Shaping a minibinder against an HTH cro/C1-type domain-containing protein

The starting design is a helical minibinder of 82 residues that meets its target with helices 1, 3 and 4. The target is an HTH cro/C1-type domain-containing protein, or possibly one domain of it.

Target sequence: MSDEALVKRLKVIVKEHGGQLALAGAIGVDQGFISKVINKKQDVSYYLIRKLCFQLKYSPEWLILGTGDKKINKPESAKLITEIQMMRTEMDILHARMRAYEMEIKELKDQLLLGERKTG

Starting binder: MDIEEFYELVERLERVIETDPEEALEILERMKRIAREHSKDGDPEVFRRMLRKTKRYALYSLEFTPPDDKTGDRFLRLILSD

Structure prediction before any mutation:
């Protein structure tokens, strides 16, 4: 994922708003700033991302990563908390599997030690 | 094994992700390092999935606690770099 893909999606936004000047007016930035970013004379900055996403409701995921819907309804705090809780649950499951294997290995080692004592 | 370290970082991230973007960024940078190193070694899909989720957490952090533009640029570079 390079700035090239991000700039390509910025060009889509520019076209939807009727040009660089119109987009600049819609988000309250200088048209020259948009021109420099589009022509790769300046890197894409969080400032521009913030303006597009919070003022015009473009999805940060789509704009930055190129996945998902281009526009969103406002993300909800409950949705983010649910996503974190789901990730935590997934990690808990993986951790439980690791612990189960560790216990199985320990039981096998204990059986081997008992076998060695009986033969010795 | 870095799985336990990654899990600990997720627990810390949950406590700060809505309130402290600078600490959230530090945690996310460490999570990304762990996932990236396992991806380089032909790592299990679990660690590759963790890299994708790390980038999604970074996006959500920007939405919930908008950092100053300097910190926001660091989040953006974290997401855009592999």
């Amino acid at each position: 994922m390079s700035d090239e893909a991000l700039v390509k999606r910025l060009k889509v936004i520019v076209k939807e708003h009727g040009g660089q000047l119109a987009l600049a007016g819609a988000i309250g930035v200088d048209q020259g700033f948009i021109s420099k970013v589009i022509n790769k004379k300046q890197d894409v900055s969080y400032y521009l991302i913030r303006k597009l996403c919070f003022q015009l409701k473009y999805s940060p995921e789509w704009l930055i990563l190129g996945t998902g819907d281009k526009k969103i309804n406002k993300p909800e705090s409950a949705k983010l908390i649910t996503e974190i809780q789901m990730m935590r649950t997934e990690m808990d499951i993986l951790h439980a599997r690791m612990r189960a294997y560790e216990m199985e290995i320990k039981e096998l080692k204990d059986q081997l030690l008992l076998g060695e004592r009986k033969t010795g | 094994m870095d799985i336990e370290e990654f899990y600990e970082l997720v627990e810390r991230l949950e406590r700060v992700i809505e309130t402290d973007p600078e600490e959230a960024l530090e945690i996310l940078e460490r999570m990304k390092r762990i996932a990236r190193e396992h991806s380089k070694d032909g790592d299990p899909e679990v660690f590759r999935r963790m890299l994708r989720k790390t980038k999604r957490y970074a996006l959500y952090s920007l939405e919930f606690t908008p950092p100053d533009d300097k910190t926001g640029d660091r989040f953006l570079r974290l997401i855009l770099s592999d």

Binder helix 1 lies along a target helix bearing Ile84, Met87 and Met91. Helix 3 forms salt bridges to target Glu83 and Glu90 and sets its Leu59 against target Pro60, Glu61, Ile64 and Leu65. Helix 4 reaches target Tyr46, Arg50 and Ile64.

All structures and effects on binding here are computed, not measured. Each step makes two changes to the parent, the best binder so far.

Step 1. What do Y7I and R49H do? Binder Tyr7 rests on target Met91, and binder Arg49 forms a salt bridge with target Glu90.

Result: Predicted binding is about the same, and the parent stays. Ile7 touches target Met91 and His95, while His49 hydrogen-bonds to target Glu90 and meets Leu94. The added packing may offset the lost salt bridge.

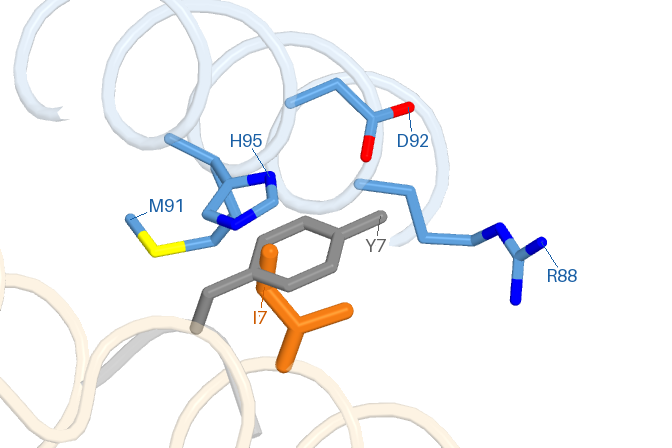
Y7I, with the old side chain gray, the new one orange, and target Arg88, Met91, Asp92 and His95 blue. The close-ups each come from a single predicted structure, whose polar contacts are dashed; a bond that most other predictions lack is treated as absent in the text.

Step 2. How do Y7R and P66L fare? Binder Tyr7 sits on target Met91, and the binder's loop residue Pro66 grazes target Tyr46 and Phe54.

Result: The calculation favors this design, which becomes the parent. Arg7 forms a salt bridge with target Asp92 and lies against His95, and Leu66 settles on target Tyr46. Binder Glu4 also pairs with target Arg99. Matched charges and fuller nonpolar contact could both contribute.

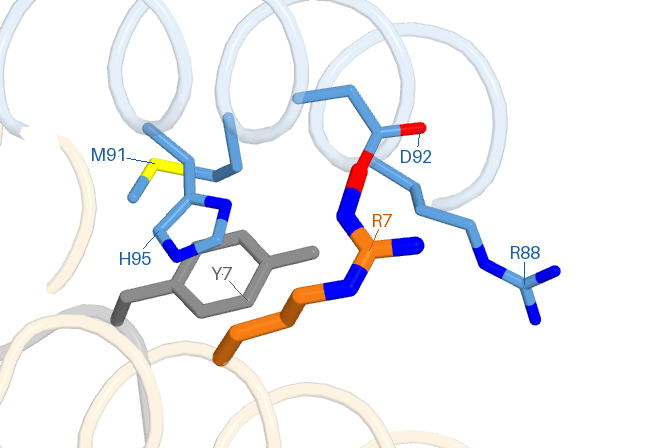
Y7R beside target Arg88, Met91, Asp92 and His95.

Step 3. What follows from F6Q and Y57D? The binder's Phe6 and Tyr57 lie on target Met91 and Met87, respectively.

Result: The variant is predicted to bind more weakly. The binder moves, Gln6 has no lasting contact, and Asp57 only brushes target Thr82. Small polar groups probably cover the methionines less well than aromatic rings do.

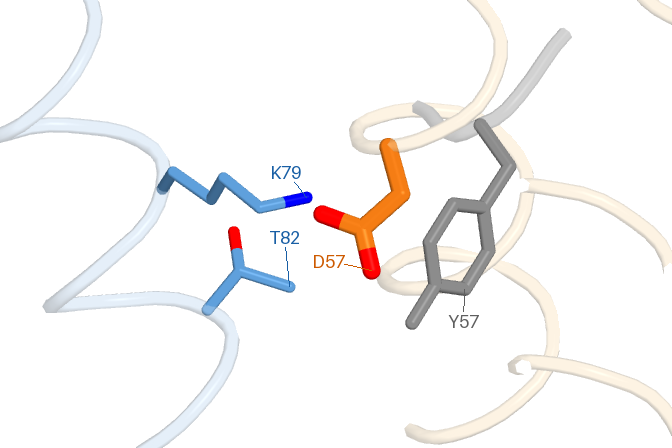
Y57D near target Lys79 and Thr82, with the old binder overlaid on the new pose.

Step 4. What about R7I with L80W? Binder Arg7 engages target Asp92 and His95. Binder Leu80 touches target Leu6 and has a backbone hydrogen bond to Ser2.

Result: This pair is strongly disfavored by the calculation. Ile7 meets target Met91 and His95 but cannot keep the salt bridge. Trp80 reaches target Leu6 and Ile64, while the binder shifts and loses helix 3 contacts. Either the lost charge or the added bulk may be responsible.

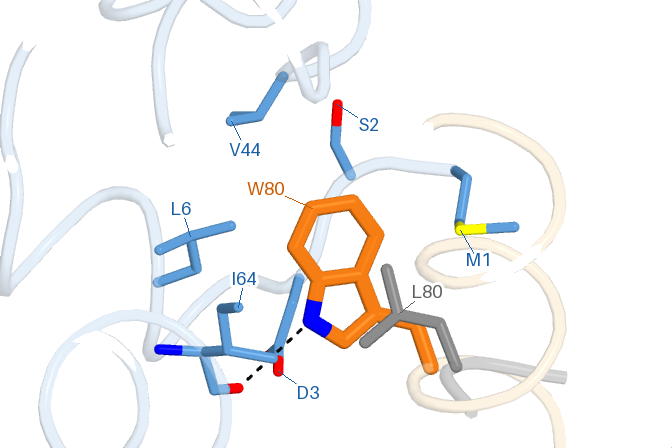
L80W among target Ser2, Asp3, Leu6, Val44 and Ile64.

Step 5. What happens with E63M and F64Q? Binder Glu63 lies against target Pro60, and binder Phe64 against target Leu80.

Result: The design is predicted to bind more tightly, and both changes are kept. In a new pose, Met63 spans target Phe54 and Pro60, and binder Leu66 joins it on Phe54. Gln64 has no stable partner, and some helix 1 contacts lapse. Methionine plausibly suits this nonpolar patch better than glutamate, though neither change is tested alone.

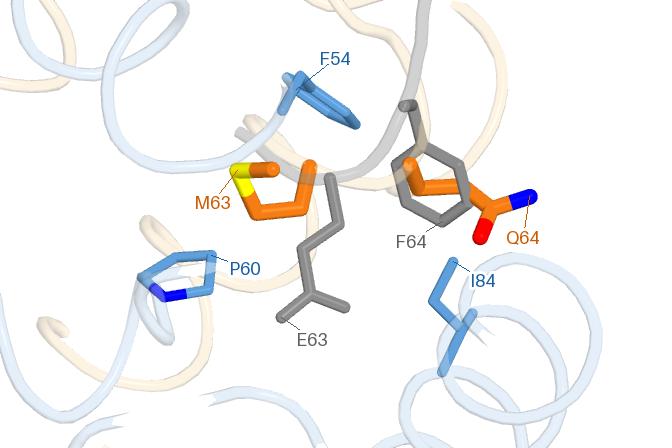
E63M and F64Q with target Phe54, Pro60 and Ile84, the old binder overlaid on the new pose.

Step 6. How do R49V and D69E compare? Binder Arg49 now has no regular contact, while binder Asp69 pairs with target Arg50.

Result: The calculation shows no clear preference, so the parent stays. Val49 skims target Glu90, and Glu69 rests on target Tyr47 instead of bridging to Arg50. As the binder moves, its Asp43 pairs with target Arg97, which may compensate.

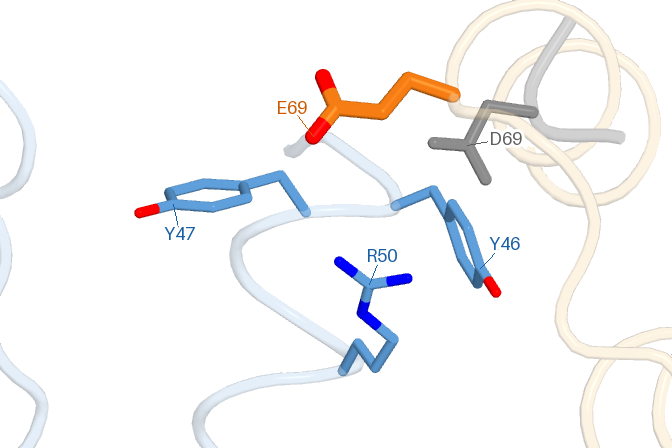
D69E near target Tyr46, Tyr47 and Arg50.

Step 7. What is the effect of Y57N and P67M? Binder Tyr57 only brushes target Leu94, as binder Pro67 does target Tyr46.

Result: Weaker binding is predicted. Asn57 finds no partner, and Met67 remains at the edge of target Tyr46. The binder resettles, and its Leu66 and Ile79 leave target Phe54 and Ile64. The light contacts at the changed sites explain little, so the cost may be indirect.

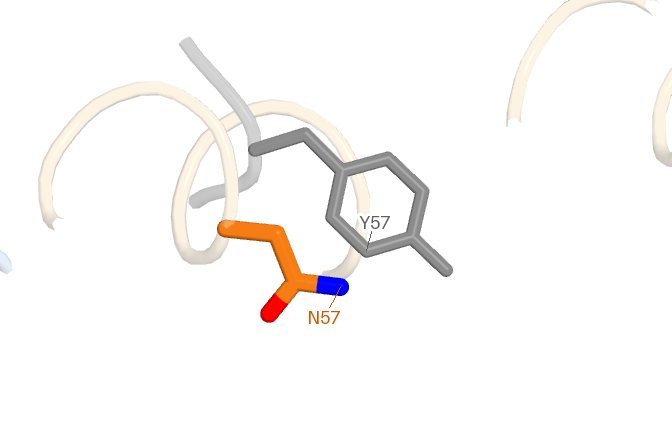
Y57N, with the old binder overlaid on the new pose and no target residue close enough to draw.

Step 8. What comes of E18D and L62F? Binder Glu18 grazes target Arg88, and binder Leu62 leans on target Tyr46.

Result: The calculation disfavors the pair. In an altered pose, Asp18 holds no contact, and Phe62 has a backbone hydrogen bond to target Tyr46 in place of the packing. The ring may fit poorly, but the contacts leave the cause open.

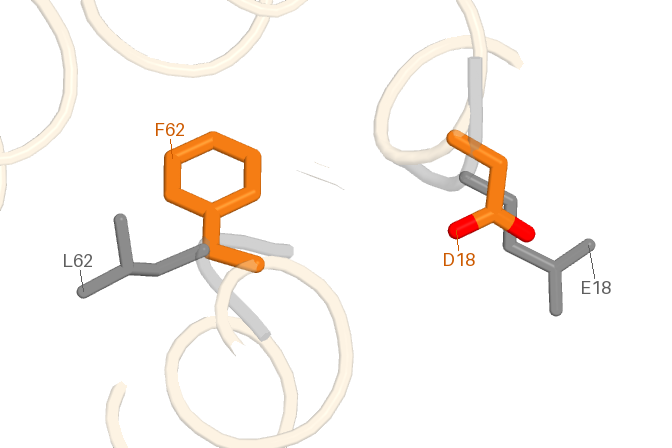
L62F and E18D, with the old binder overlaid on the new pose and no target residue within drawing range.

Step 9. And I3Q with L62G? Binder Ile3 lightly touches target Met98 and Ile105, and binder Leu62 again starts on target Tyr46.

Result: Predicted binding is essentially unchanged, and neither change is kept. Gln3 meets target Met98, and Gln3 and Gly62 make backbone hydrogen bonds to target His95 and Tyr46, respectively. Contacts gained as the binder moves, including its Lys53 pairing with target Glu90, may make up for the missing leucine.

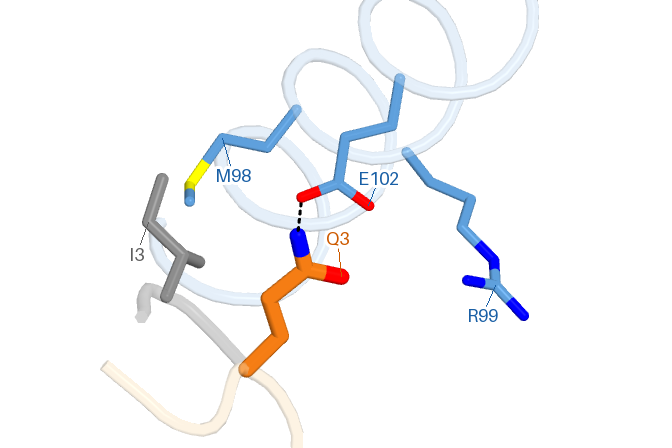
I3Q near target Met98, Arg99 and Glu102, the old binder overlaid on the new pose.

Step 10. What do R56Q and L59H bring? Binder Arg56 skims target Glu61 and Leu65, while binder Leu59 nestles against target Pro60, Glu61 and Leu65.

Result: The variant is predicted to bind much more weakly. Gln56 reaches target Met87. His59 keeps leucine's neighbors and hydrogen-bonds to the backbone of target Glu61, but the binder shifts and its Leu66 leaves target Phe54. A polar ring may be ill suited to this largely nonpolar site.

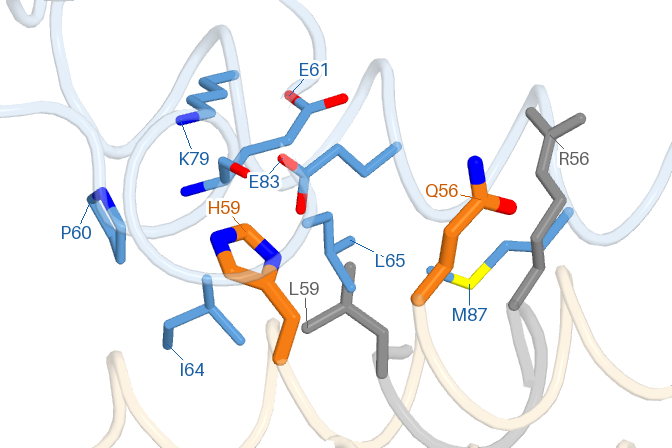
L59H and R56Q with target Pro60, Glu61, Leu65 and Met87.

Step 11. How do K53F and R56M perform? Binder Lys53 has no settled contact, and binder Arg56 only grazes target Glu61 and Leu65.

Result: The calculation rates this level with the parent, which stays. In a shifted pose, Phe53 lies on target Met87 and Arg88, and Met56 on target Leu80, Glu83 and Met87. The contacts do not explain why this extra packing brings no gain.

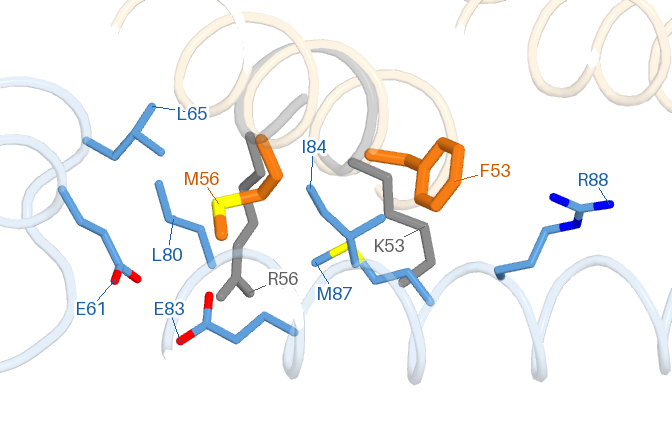
R56M and K53F with target Leu80, Glu83, Met87 and Arg88, the old binder overlaid on the new pose.

Step 12. What if K53F comes with L76Y? Binder Lys53 is unengaged, and binder Leu76 sits against target Val44, Ser45 and Ile64.

Result: The calculation strongly disfavors it. Phe53 touches target Met87. Tyr76 hydrogen-bonds to target Asp3 and contacts Leu6, Val44, Ile49 and Ile64, while the binder moves and its Leu80 loses target Leu6. Since K53F is tolerated in step 11, the larger residue at 76 is the likelier cause.

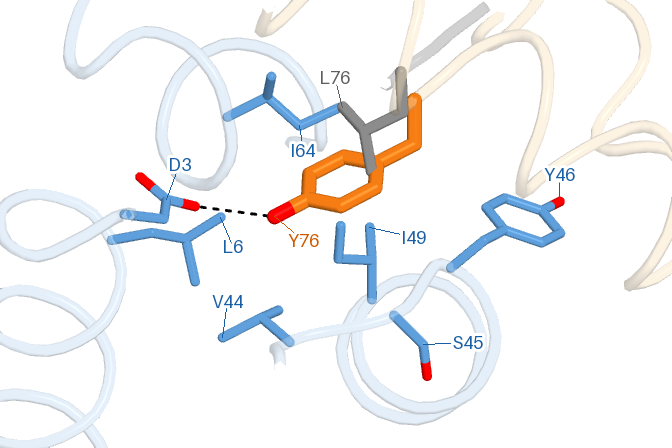
L76Y among target Asp3, Leu6, Val44, Ile49 and Ile64.

Step 13. Where do K53W and G72F lead? Binder Lys53 lacks a regular partner, and binder Gly72 just reaches target Tyr46.

Result: Far weaker binding is predicted. Trp53 covers target Met87, Glu90, Met91 and Leu94, and Phe72 meets target Arg50, Cys53 and Phe54. However, binder Leu62 and Asp73 lose target Tyr46, and binder Leu76 loses target Ser45. A ring in place of glycine may wedge this region apart, although tryptophan could share the blame.

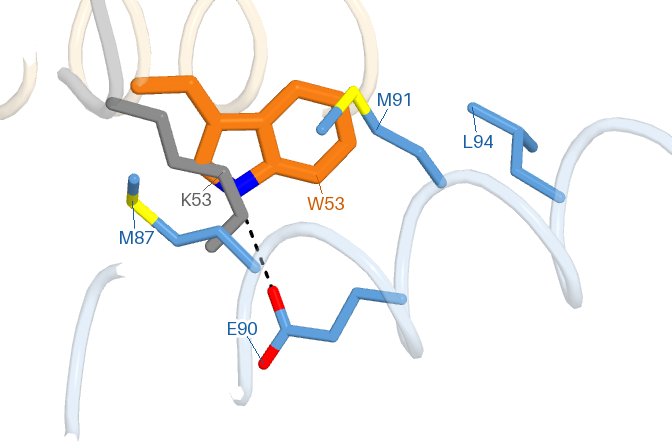
K53W with target Met87, Glu90, Met91 and Leu94, the old binder overlaid on the new pose.

Step 14. What about E14T and L76F? Binder Glu14 brushes target His95, and binder Leu76 contacts target Val44, Ser45 and Ile64.

Result: This design is heavily disfavored by the calculation. The binder repositions, with Thr14 grazing target Met87 and Arg88. Phe76 keeps leucine's partners and adds target Leu6 and Ile49. Together with step 12, this suggests that an aromatic ring fits badly here, with or without a hydroxyl.

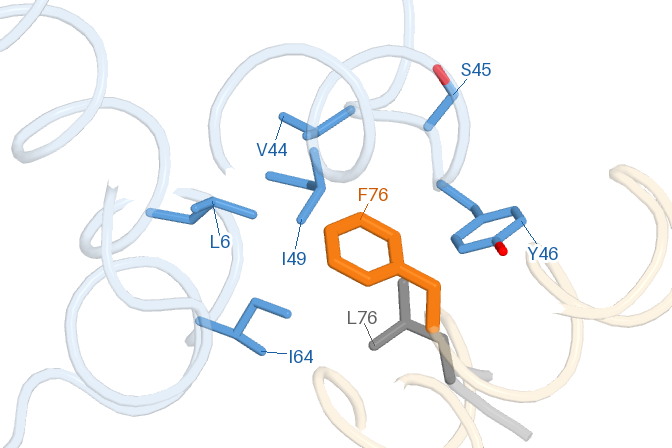
L76F among target Leu6, Val44, Ser45, Ile49 and Ile64.

Step 15. How does Y57N fare with L80R? Binder Tyr57 skims target Leu94, and binder Leu80 rests on target Leu6.

Result: The design is predicted to bind more weakly. Its pose changes and Asn57 makes no lasting contact, while Arg80 keeps target Leu6 and forms a salt bridge with Asp43. Y57N is shared with step 7, which casts suspicion on losing the tyrosine.

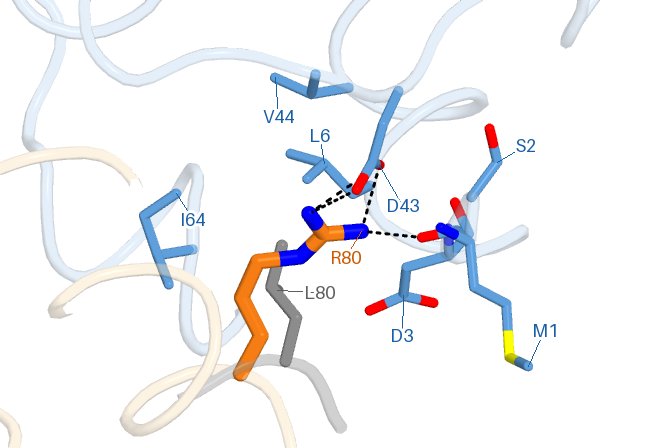
L80R near target Ser2, Asp3, Leu6 and Asp43.

Step 16. What do K53L and K70E do? Neither binder lysine is in regular contact with the target.

Result: The pair is favored by the calculation and carried forward. Leu53 lies across target Met87 and Met91, and in the adjusted pose binder Arg7 and Arg56 reach target His95 and Met87, respectively. Leucine probably suits the methionine surface. Glu70 has no partner, though an effect of the charge reversal cannot be excluded.

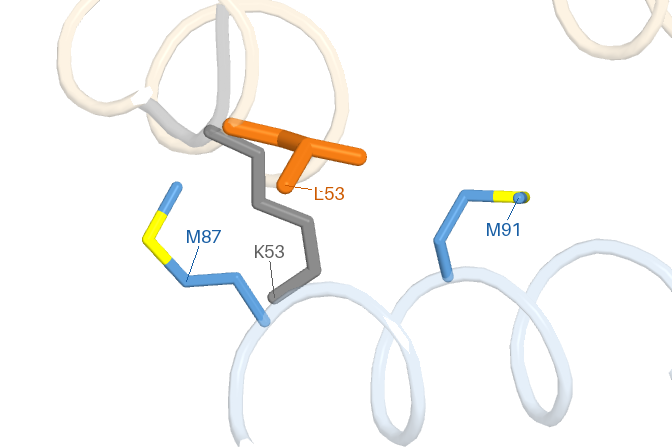
K53L with target Met87 and Met91, the old binder overlaid on the new pose.

Step 17. What follows from I3V and D69E? Binder Ile3 now contacts target His95, Met98 and Glu102, and binder Asp69 pairs with target Arg50.

Result: Predicted binding holds about steady, and the parent stays. Val3 retains only target Met98, and Glu69 merely brushes target Tyr46 and Tyr47. As in step 6, the salt bridge appears dispensable.

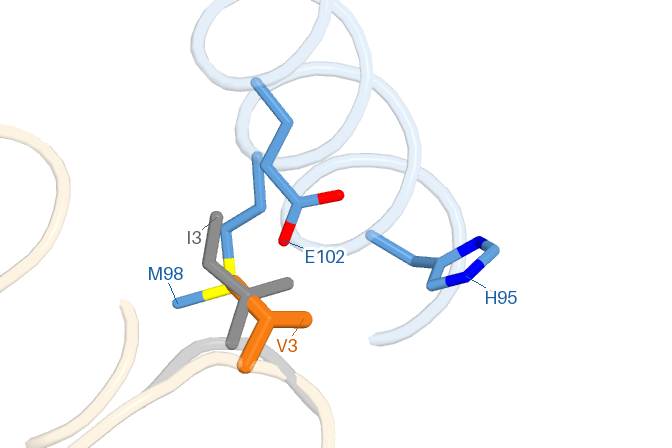
I3V beside target His95, Met98 and Glu102.

Step 18. What if I3V comes with R49V? Binder Ile3 starts with those same contacts. Binder Arg49 now lies on target Leu94, near the like charge of target Arg97.

Result: The calculation disfavors this variant. Val3 touches target Met98 and Glu102, and Val49 hardly reaches target Leu94. Binder Leu62 and Leu66 lose target Tyr46 and Phe54. With I3V tolerated in step 17, R49V is the likelier cause, perhaps because it removes packing that Arg49 does not yet have in step 6.

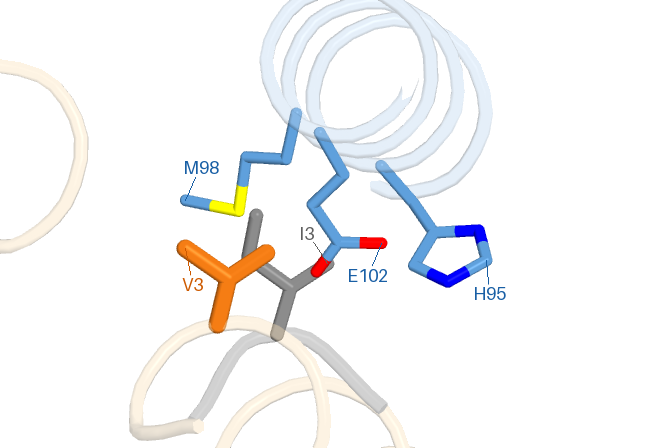
I3V with target His95, Met98 and Glu102.

The best design is the one from step 16. It carries Y7R, K53L, E63M, F64Q, P66L and K70E, has a confidently modelled interface, and is predicted to bind much more tightly than the start.

Final binder: MDIEEFRELVERLERVIETDPEEALEILERMKRIAREHSKDGDPEVFRRMLRLTKRYALYSLMQTLPDDETGDRFLRLILSD

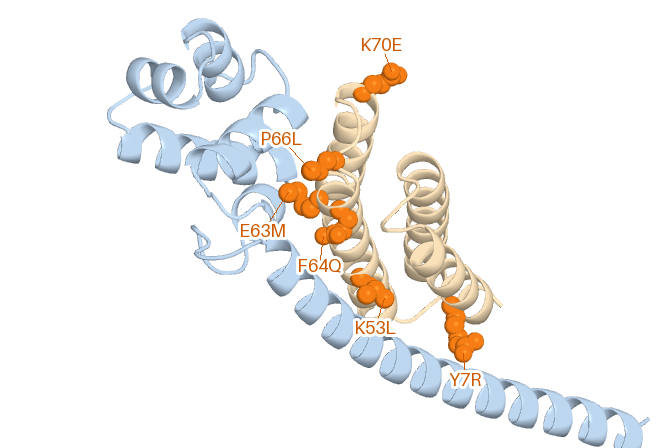
The final complex, with the target pale blue, the binder pale orange, and side chains that differ from the start as orange spheres.

The predictions favor medium-sized nonpolar side chains on this target's hydrophobic patches, although paired changes make each assignment an inference. Binder Leu53 covers target Met87 and Met91, and binder Met63 and Leu66 share target Phe54. Binder Leu59 sits by target Pro60 and Leu65, binder Leu76 and Ile79 by target Ile64, and binder Leu80 by target Leu6. Tyrosine is preferred to aspartate or asparagine at binder position 57, where it ends up against target Ile84.

Around these patches, the favored design uses charged residues. Its Arg7 lies on target His95, and its Asp73 hydrogen-bonds to the backbone of target Tyr46. Salt bridges join binder Glu14 to target Arg88, binder Arg52 to target Glu90, binder Arg56 to target Glu61 and Glu83, and binder Arg77 to target Asp3 and Asp43.

The predictions argue against aromatic bulk at binder positions 72, 76 and 80, and against histidine at 59. Each of those side chains gains local contacts, yet each belongs to a design predicted to bind much more weakly. What they favor is a side chain that fits its patch while leaving the rest of the binder well seated.